User: A glutamate sits in a loop just past three consecutive isoleucines on the target, bacterial large ribosomal subunit protein bL9. How does a nanobody engage this site?

The target sequence: MKVILIEDVKGLGKAGNRVDVKDGYAHNYLLPKKIAIHATAGNVKKLEQAKQKELFEAEKTKKEAETLKVRLEGLSVTIPMLTQEEDKEKLYGSVSVNDLVNSLKEEGIIIEKSAVILEQPLKALGIYEVIVRLHPEVQAKVKVWIVQK

The starting nanobody: QVKLEESGGGLVQAGGSLRLSCAASERTLSKHPMAWFRQAPGAEREFVAVINSDGDNTYYADSVKGRFTISRDNAKVTVYLQMNNLKREDTAVYFCAVDKFPVMLVPSGLFEYWGQGTQVTVSS

Reply: That glutamate is Glu112, numbering sequentially along each chain. The nanobody's CDR2 hydrogen-bonds to it, while CDR3 pairs with the backbone from target Gly108 to Glu112 and rests against the helix carrying Glu64 and Leu68. All structures are computed, and changes in binding are judged by a prediction model's score, not by experiment. Mutated residues are always the nanobody's, and the partners they touch are the target's.

User: What does Lys31 to Thr do in CDR1, where the lysine has no steady partner?

Reply: It is far superior by the score and becomes the working design. Thr31 only grazes Glu112, while the nanobody's Pro33 gains contact with Ile110. A shorter side chain may help the loop settle, but these contacts hardly explain so large a gain.

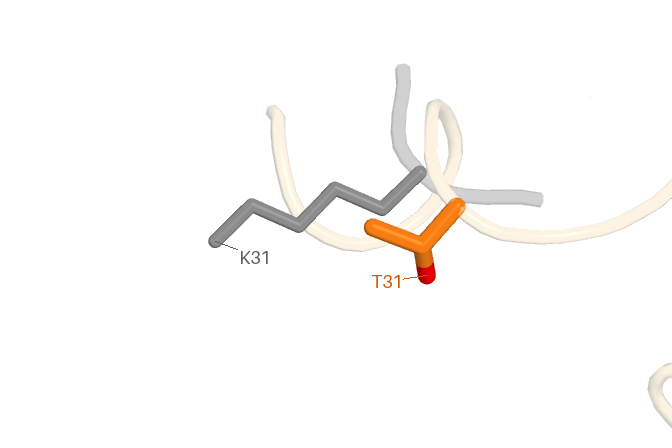
Lys31 to Thr, with the old side chain gray and the new one orange; target residues, blue in close-ups, are too distant to appear here. Here and below, any dashes link polar atoms that lie close in one sampled model; only those that persist from model to model count as bonds in the text.

User: And Met104 to Phe with Leu110 to Phe, in CDR3? Met104 makes a backbone hydrogen bond to Ile110, and Leu110 lies against Glu64.

Reply: The pair is predicted to be advantageous, and both join the working design. Phe104 keeps the backbone bond, and Phe110 covers Glu64, Thr67 and Leu68, though the nanobody's Ser108 loses its hydrogen bond to Arg71. Broader coverage of the helix may help, but neither mutation can be credited alone.

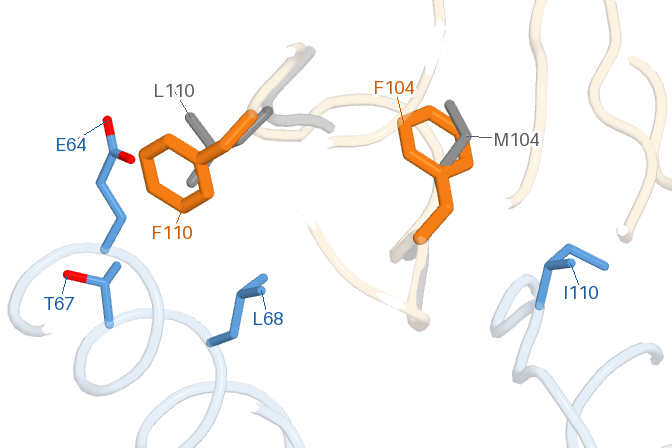
Met104 to Phe and Leu110 to Phe, with target Glu64, Thr67, Leu68 and Ile110.

User: What about Tyr59 to Thr with Phe101 to Val? The tyrosine rests on Gly108 and Ile110, the phenylalanine on Thr61, Glu64, Ala65 and Leu68.

Reply: Together they are far inferior by the score. Thr59 merely brushes the target, and Val101 retains only Glu64 and Leu68. Despite new hydrogen bonds to Lys105, the nanobody loses Lys100's salt bridge and brings its Asp99 near the like-charged Glu64. Shrinking both rings probably loosens the fit.

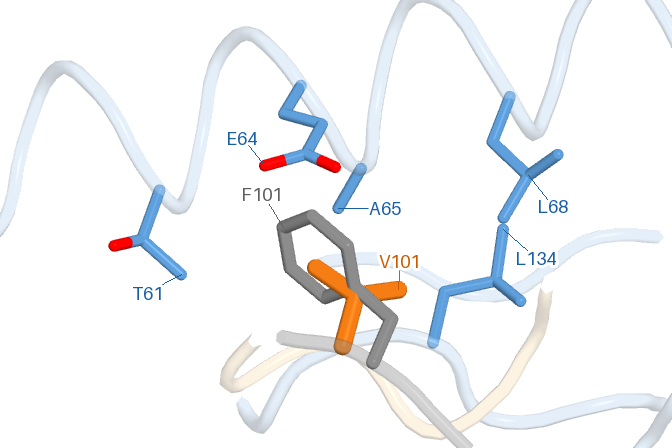
Phe101 to Val, with target Thr61, Glu64, Ala65 and Leu68.

User: Lys100 forms that salt bridge with Glu64. How does Lys100 to Leu fare?

Reply: It is predicted to be severely damaging. Leu100 touches Thr61 and the nanobody's Ser108 regains its bond to Arg71, but the salt bridge is gone. The acidic Glu64 apparently needs a positive partner.

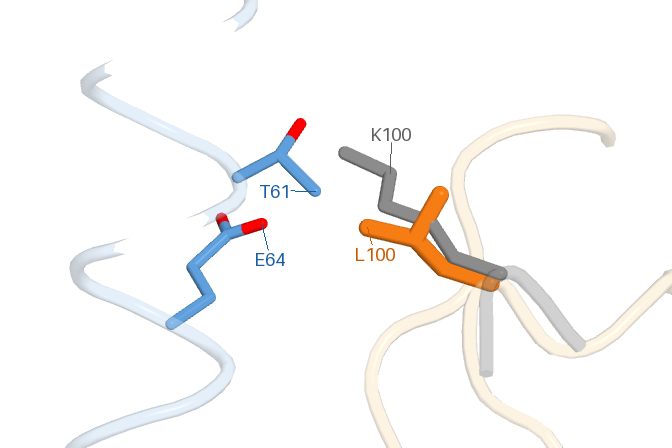
Lys100 to Leu, with target Thr61 and Glu64.

User: Take Phe101 to Pro with Ser108 to Tyr. Phe101 lies along the helix, and Ser108 just reaches Arg71.

Reply: This design is far inferior by the score, with no reliable placement on the target. Proline removes the ring and constrains the backbone, while tyrosine adds bulk, so either could be responsible.

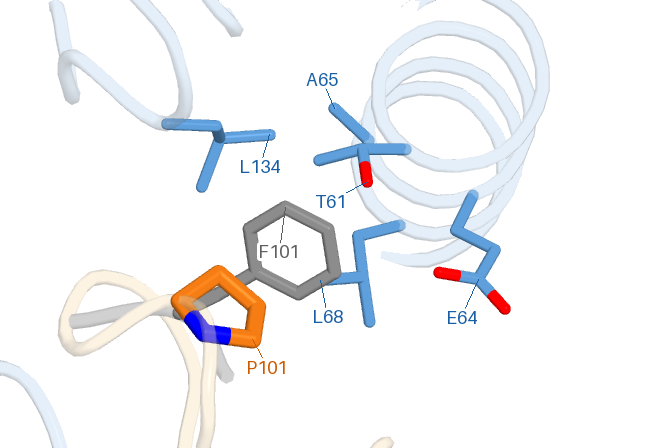
Phe101 to Pro, overlaid on the earlier design's pose, with target Thr61, Glu64, Ala65 and Leu68.

User: And Ser53 to His with Ser108 to Asp? Ser53 bonds to Glu112 through backbone and side chain, while Ser108 skims Arg71.

Reply: The pair is predicted to be tolerated, without displacing the working design. His53 keeps only the backbone bond, and Asp108 forms no salt bridge with Arg71. The serine's side-chain bond seems dispensable.

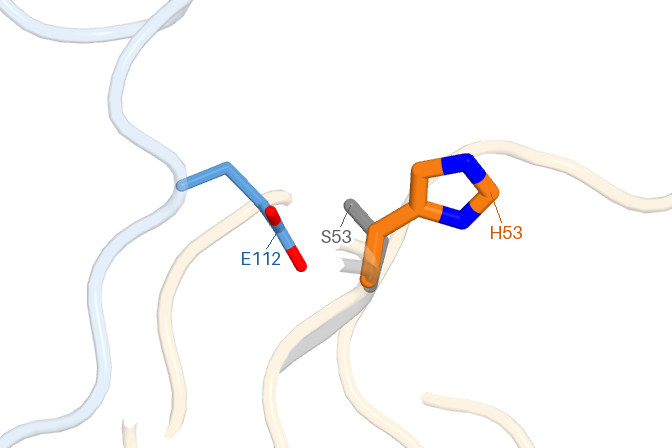
Ser53 to His, with target Glu112.

User: What of Pro102 to Leu with Ser108 to Thr? Pro102 pairs with Glu112's backbone and nestles against Glu112, Ala115 and Leu134; Ser108 is at Arg71's fringe.

Reply: The result is inferior by the score. Leu102 keeps the backbone bond but loses Leu134, while Thr108 hydrogen-bonds to Arg71. The lost proline fit is a plausible cause, though this design doesn't isolate it.

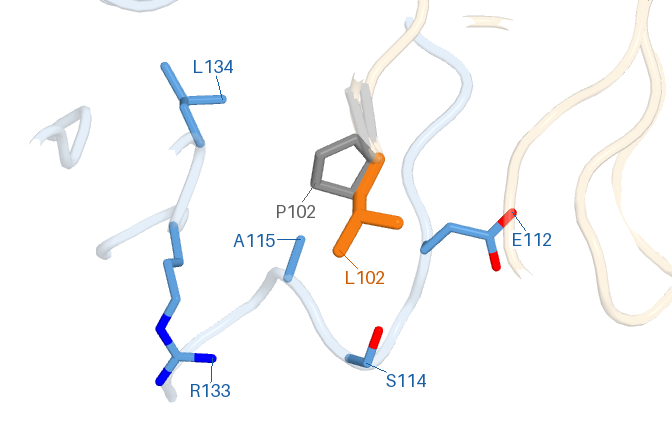
Pro102 to Leu, with target Glu112, Ala115 and Leu134.

User: Asp54 has a salt bridge to Lys113. What happens with Asp54 to Pro?

Reply: The score hardly moves, so Asp54 stays. Pro54 gives up the bridge and only brushes Glu112. The nanobody's Asp56 still pairs with Lys113, which may be enough.

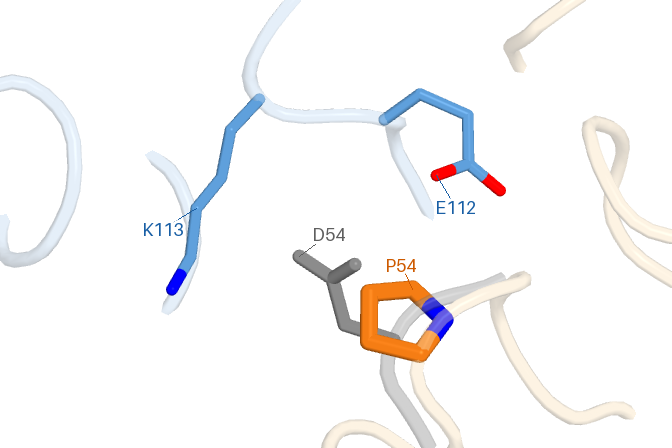
Asp54 to Pro, with target Glu112 and Lys113.

User: And Asn57 to Asp, where the asparagine leans on Lys105?

Reply: It is predicted to be neutral and isn't kept. Asp57 adds a salt bridge to Lys105, but exposed charge pairs often gain little because water already satisfies both partners.

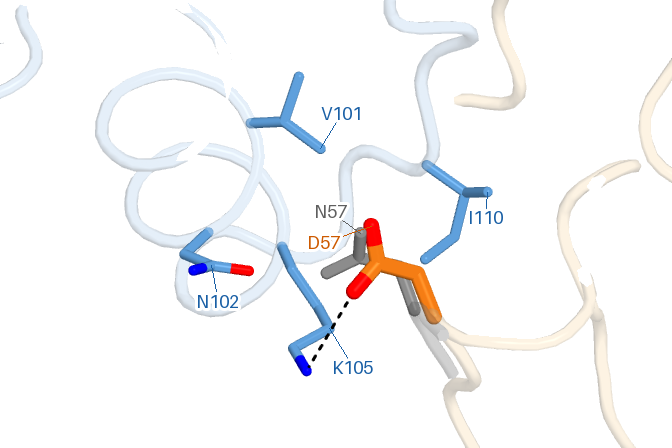
Asn57 to Asp, with target Lys105 and its neighbors.

User: Consider Val106 to Arg with Ser108 to Tyr. Val106 sits on Gly108 and bonds to its backbone; Ser108 lightly touches Arg71.

Reply: The combination is predicted to be highly damaging, and no dependable complex emerges. Arginine may crowd the backbone pairing or repel Arg71. However, Tyr108 also appears in the earlier design that lost its placement, so it could be at fault.

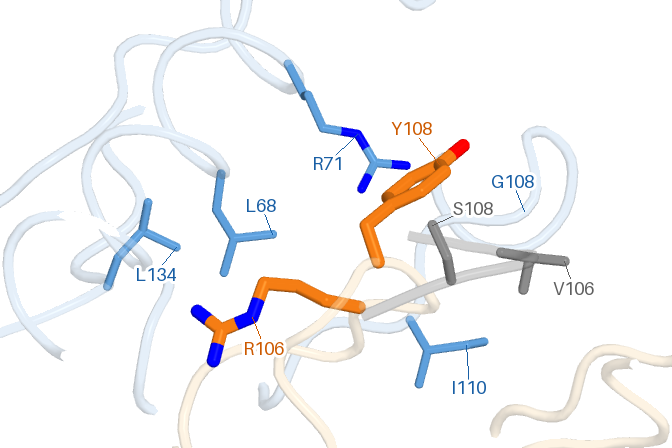
Val106 to Arg and Ser108 to Tyr, overlaid on the earlier design's pose, with target Arg71, Gly108 and Ile110.

User: How about Val50 to Met with Pro102 to Asp? Val50 touches Ile110, and Pro102 meets Glu112, Ala115 and Leu134.

Reply: By the score it is far inferior, and its position on the target is uncertain. Aspartate would put a negative charge beside Glu112 and a nonpolar patch, a likely mismatch, though methionine may contribute.

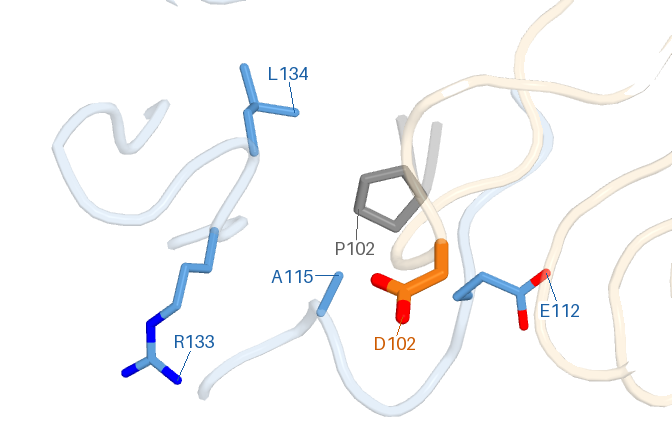
Pro102 to Asp, overlaid on the earlier design's pose, with target Glu112, Ala115 and Leu134.

User: And Ser53 to Ala with Phe101 to Gly, at the contacts with Glu112 and the helix respectively?

Reply: Severe damage is predicted, with no trustworthy arrangement of the chains. Since position 53 accepts histidine, suspicion falls more on glycine, which removes the ring and makes the loop flexible.

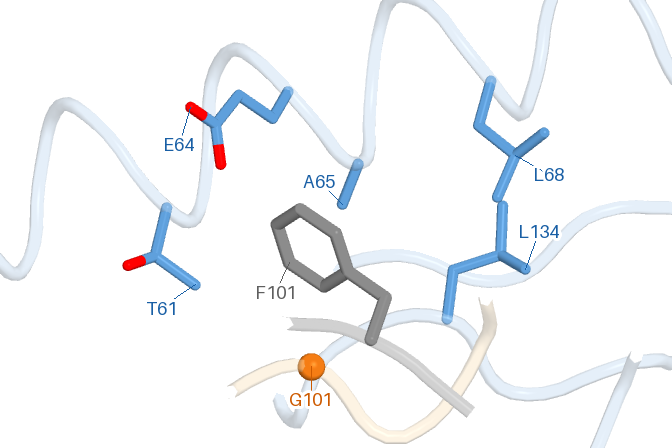
Phe101 to Gly, with target Thr61, Glu64, Ala65 and Leu68.

User: What does Pro102 to Val do alone, given proline's contacts with Glu112, Ala115 and Leu134?

Reply: It is far inferior by the score. Like leucine, valine keeps the backbone bond but loses Leu134, and the nanobody's Val103 slips off Leu72. Being nonpolar seems insufficient here; proline's ring probably shapes the loop.

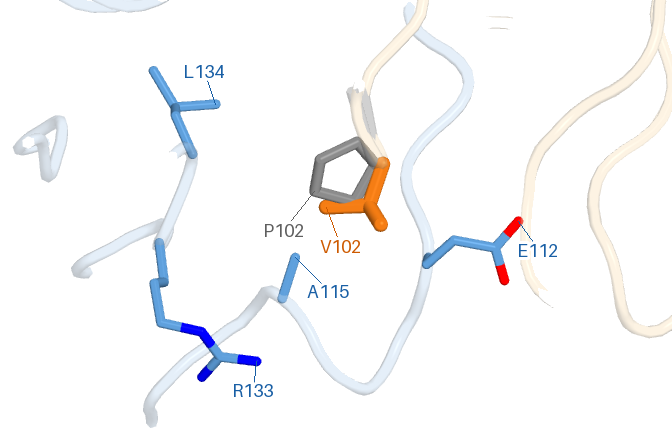
Pro102 to Val, with target Glu112, Ala115 and Leu134.

User: What about Ile51 to Val with Phe101 to Leu? Ile51 scarcely reaches Ile110, while Phe101 spans Thr61 to Leu68.

Reply: This pair is predicted to be strongly damaging. Val51 has no steady partner, and Leu101 keeps Glu64, Ala65 and Leu68 but misses Thr61. The helix seems to prefer the broad ring, although every Phe101 replacement comes with a second mutation.

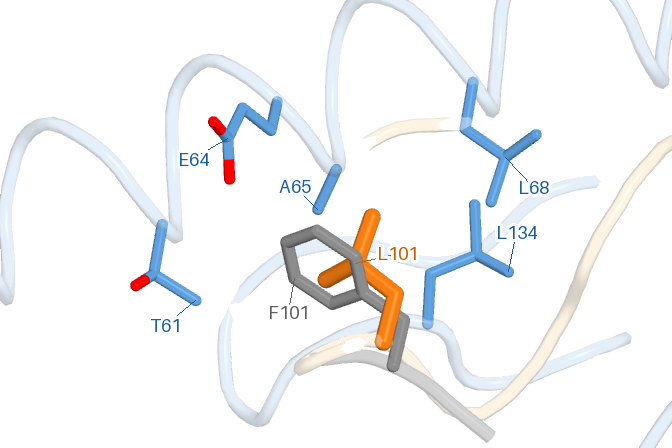
Phe101 to Leu, with target Thr61, Glu64, Ala65 and Leu68.

User: Phe104 pairs with Ile110 through its backbone. How does Phe104 to Glu fare?

Reply: The score rates it far inferior, and no convincing pose remains. Glutamate could make the same backbone bond, so the side chain evidently matters, perhaps because its charge sits poorly near Ile111 and Glu112.

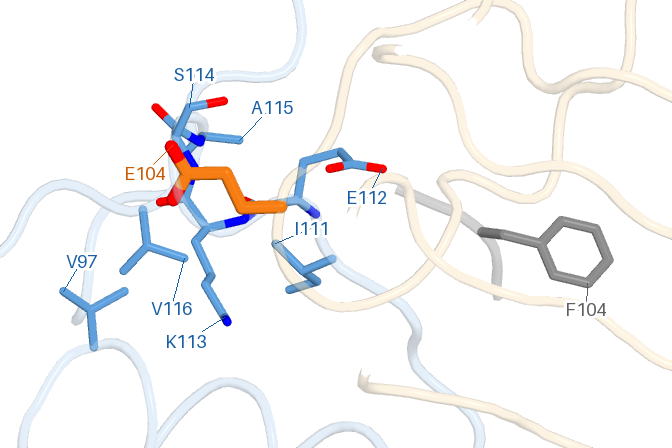
Phe104 to Glu, overlaid on the earlier design's pose, with target Ile111, Glu112 and their neighbors.

User: And Tyr59 to Met, where the ring covers Gly108 and Ile110?

Reply: It is predicted to be tolerated, and Tyr59 stays. Methionine keeps both contacts and adds Lys105 and Ile109, while the nanobody's Val50 and Val103 each lose a contact. A long nonpolar chain can apparently substitute for the ring.

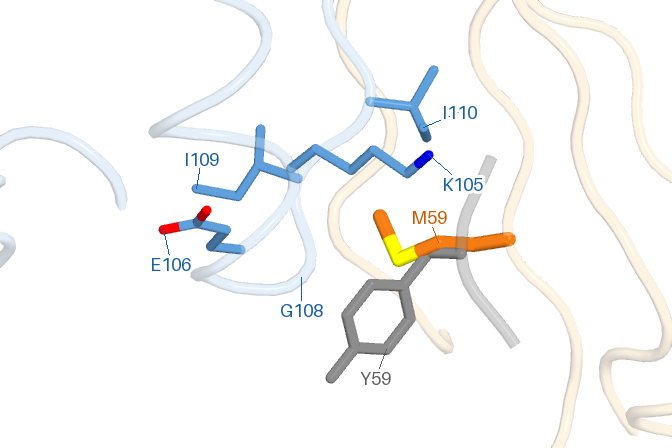
Tyr59 to Met, with target Lys105, Gly108, Ile109 and Ile110.

User: Asn52 lightly touches Ile110, Ile111 and Glu112. What does Asn52 to Ser do?

Reply: The score is essentially unchanged, as is the working design. Ser52 still brushes Ile110 and Glu112, suggesting that either small polar residue serves.

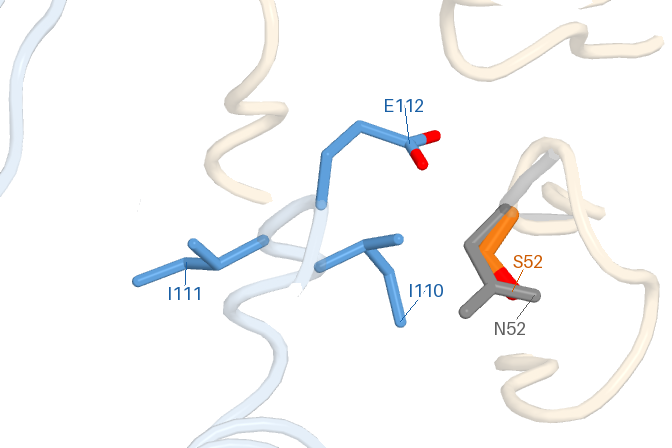
Asn52 to Ser, with target Ile110, Ile111 and Glu112.

User: And Val103 to Leu? The valine sits among Leu72, Ile111 and Leu134.

Reply: It is predicted to be very damaging, leaving no credible docking. Leucine is also nonpolar but is longer and branches differently, so this pocket is probably too snug for it.

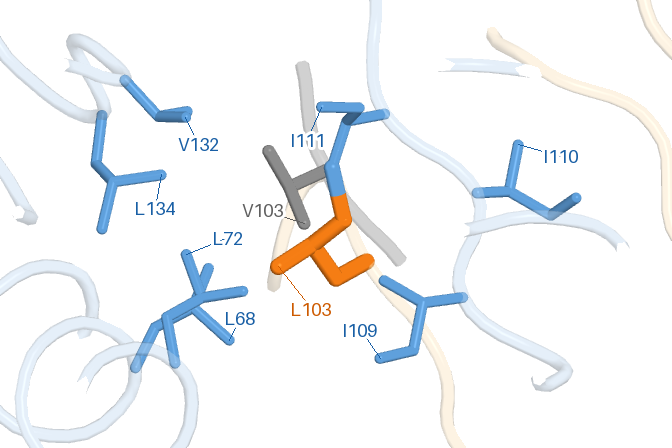
Val103 to Leu, with target Leu72, Ile111 and Leu134.

User: Which design comes out best overall?

Reply: The one carrying Lys31 to Thr, Met104 to Phe and Leu110 to Phe. It is far superior to the start by the score, with a confidently predicted interface.

Its sequence: QVKLEESGGGLVQAGGSLRLSCAASERTLSTHPMAWFRQAPGAEREFVAVINSDGDNTYYADSVKGRFTISRDNAKVTVYLQMNNLKREDTAVYFCAVDKFPVFLVPSGFFEYWGQGTQVTVSS

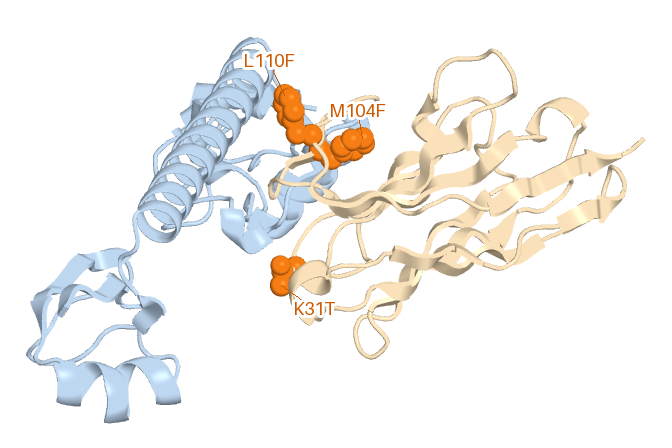
The final complex, with the target pale blue, the nanobody pale orange and the side chains that differ from the start as orange spheres.

User: So what does this target want from a binder?

Reply: The predictions favor a CDR3 whose positions 102, 104 and 106 pair with the backbone of target Glu112, Ile110 and Gly108. They favor proline at 102, valine at 103 for the pocket by Leu72 and Leu134, and a large nonpolar residue at 104. Against the target's helix they favor lysine at 100 for Glu64 and, less certainly, phenylalanines at 101 and 110. In CDR1, they prefer threonine to lysine at 31.

CDR2 looks more forgiving at 52, 53, 54, 57 and 59, and an extra salt bridge to Lys105 brings no predicted gain. The predictions argue against acids at 102 or 104, enlarging 103, losing the charge at 100, shrinking 101 and, tentatively, placing bulky residues at 106 or 108.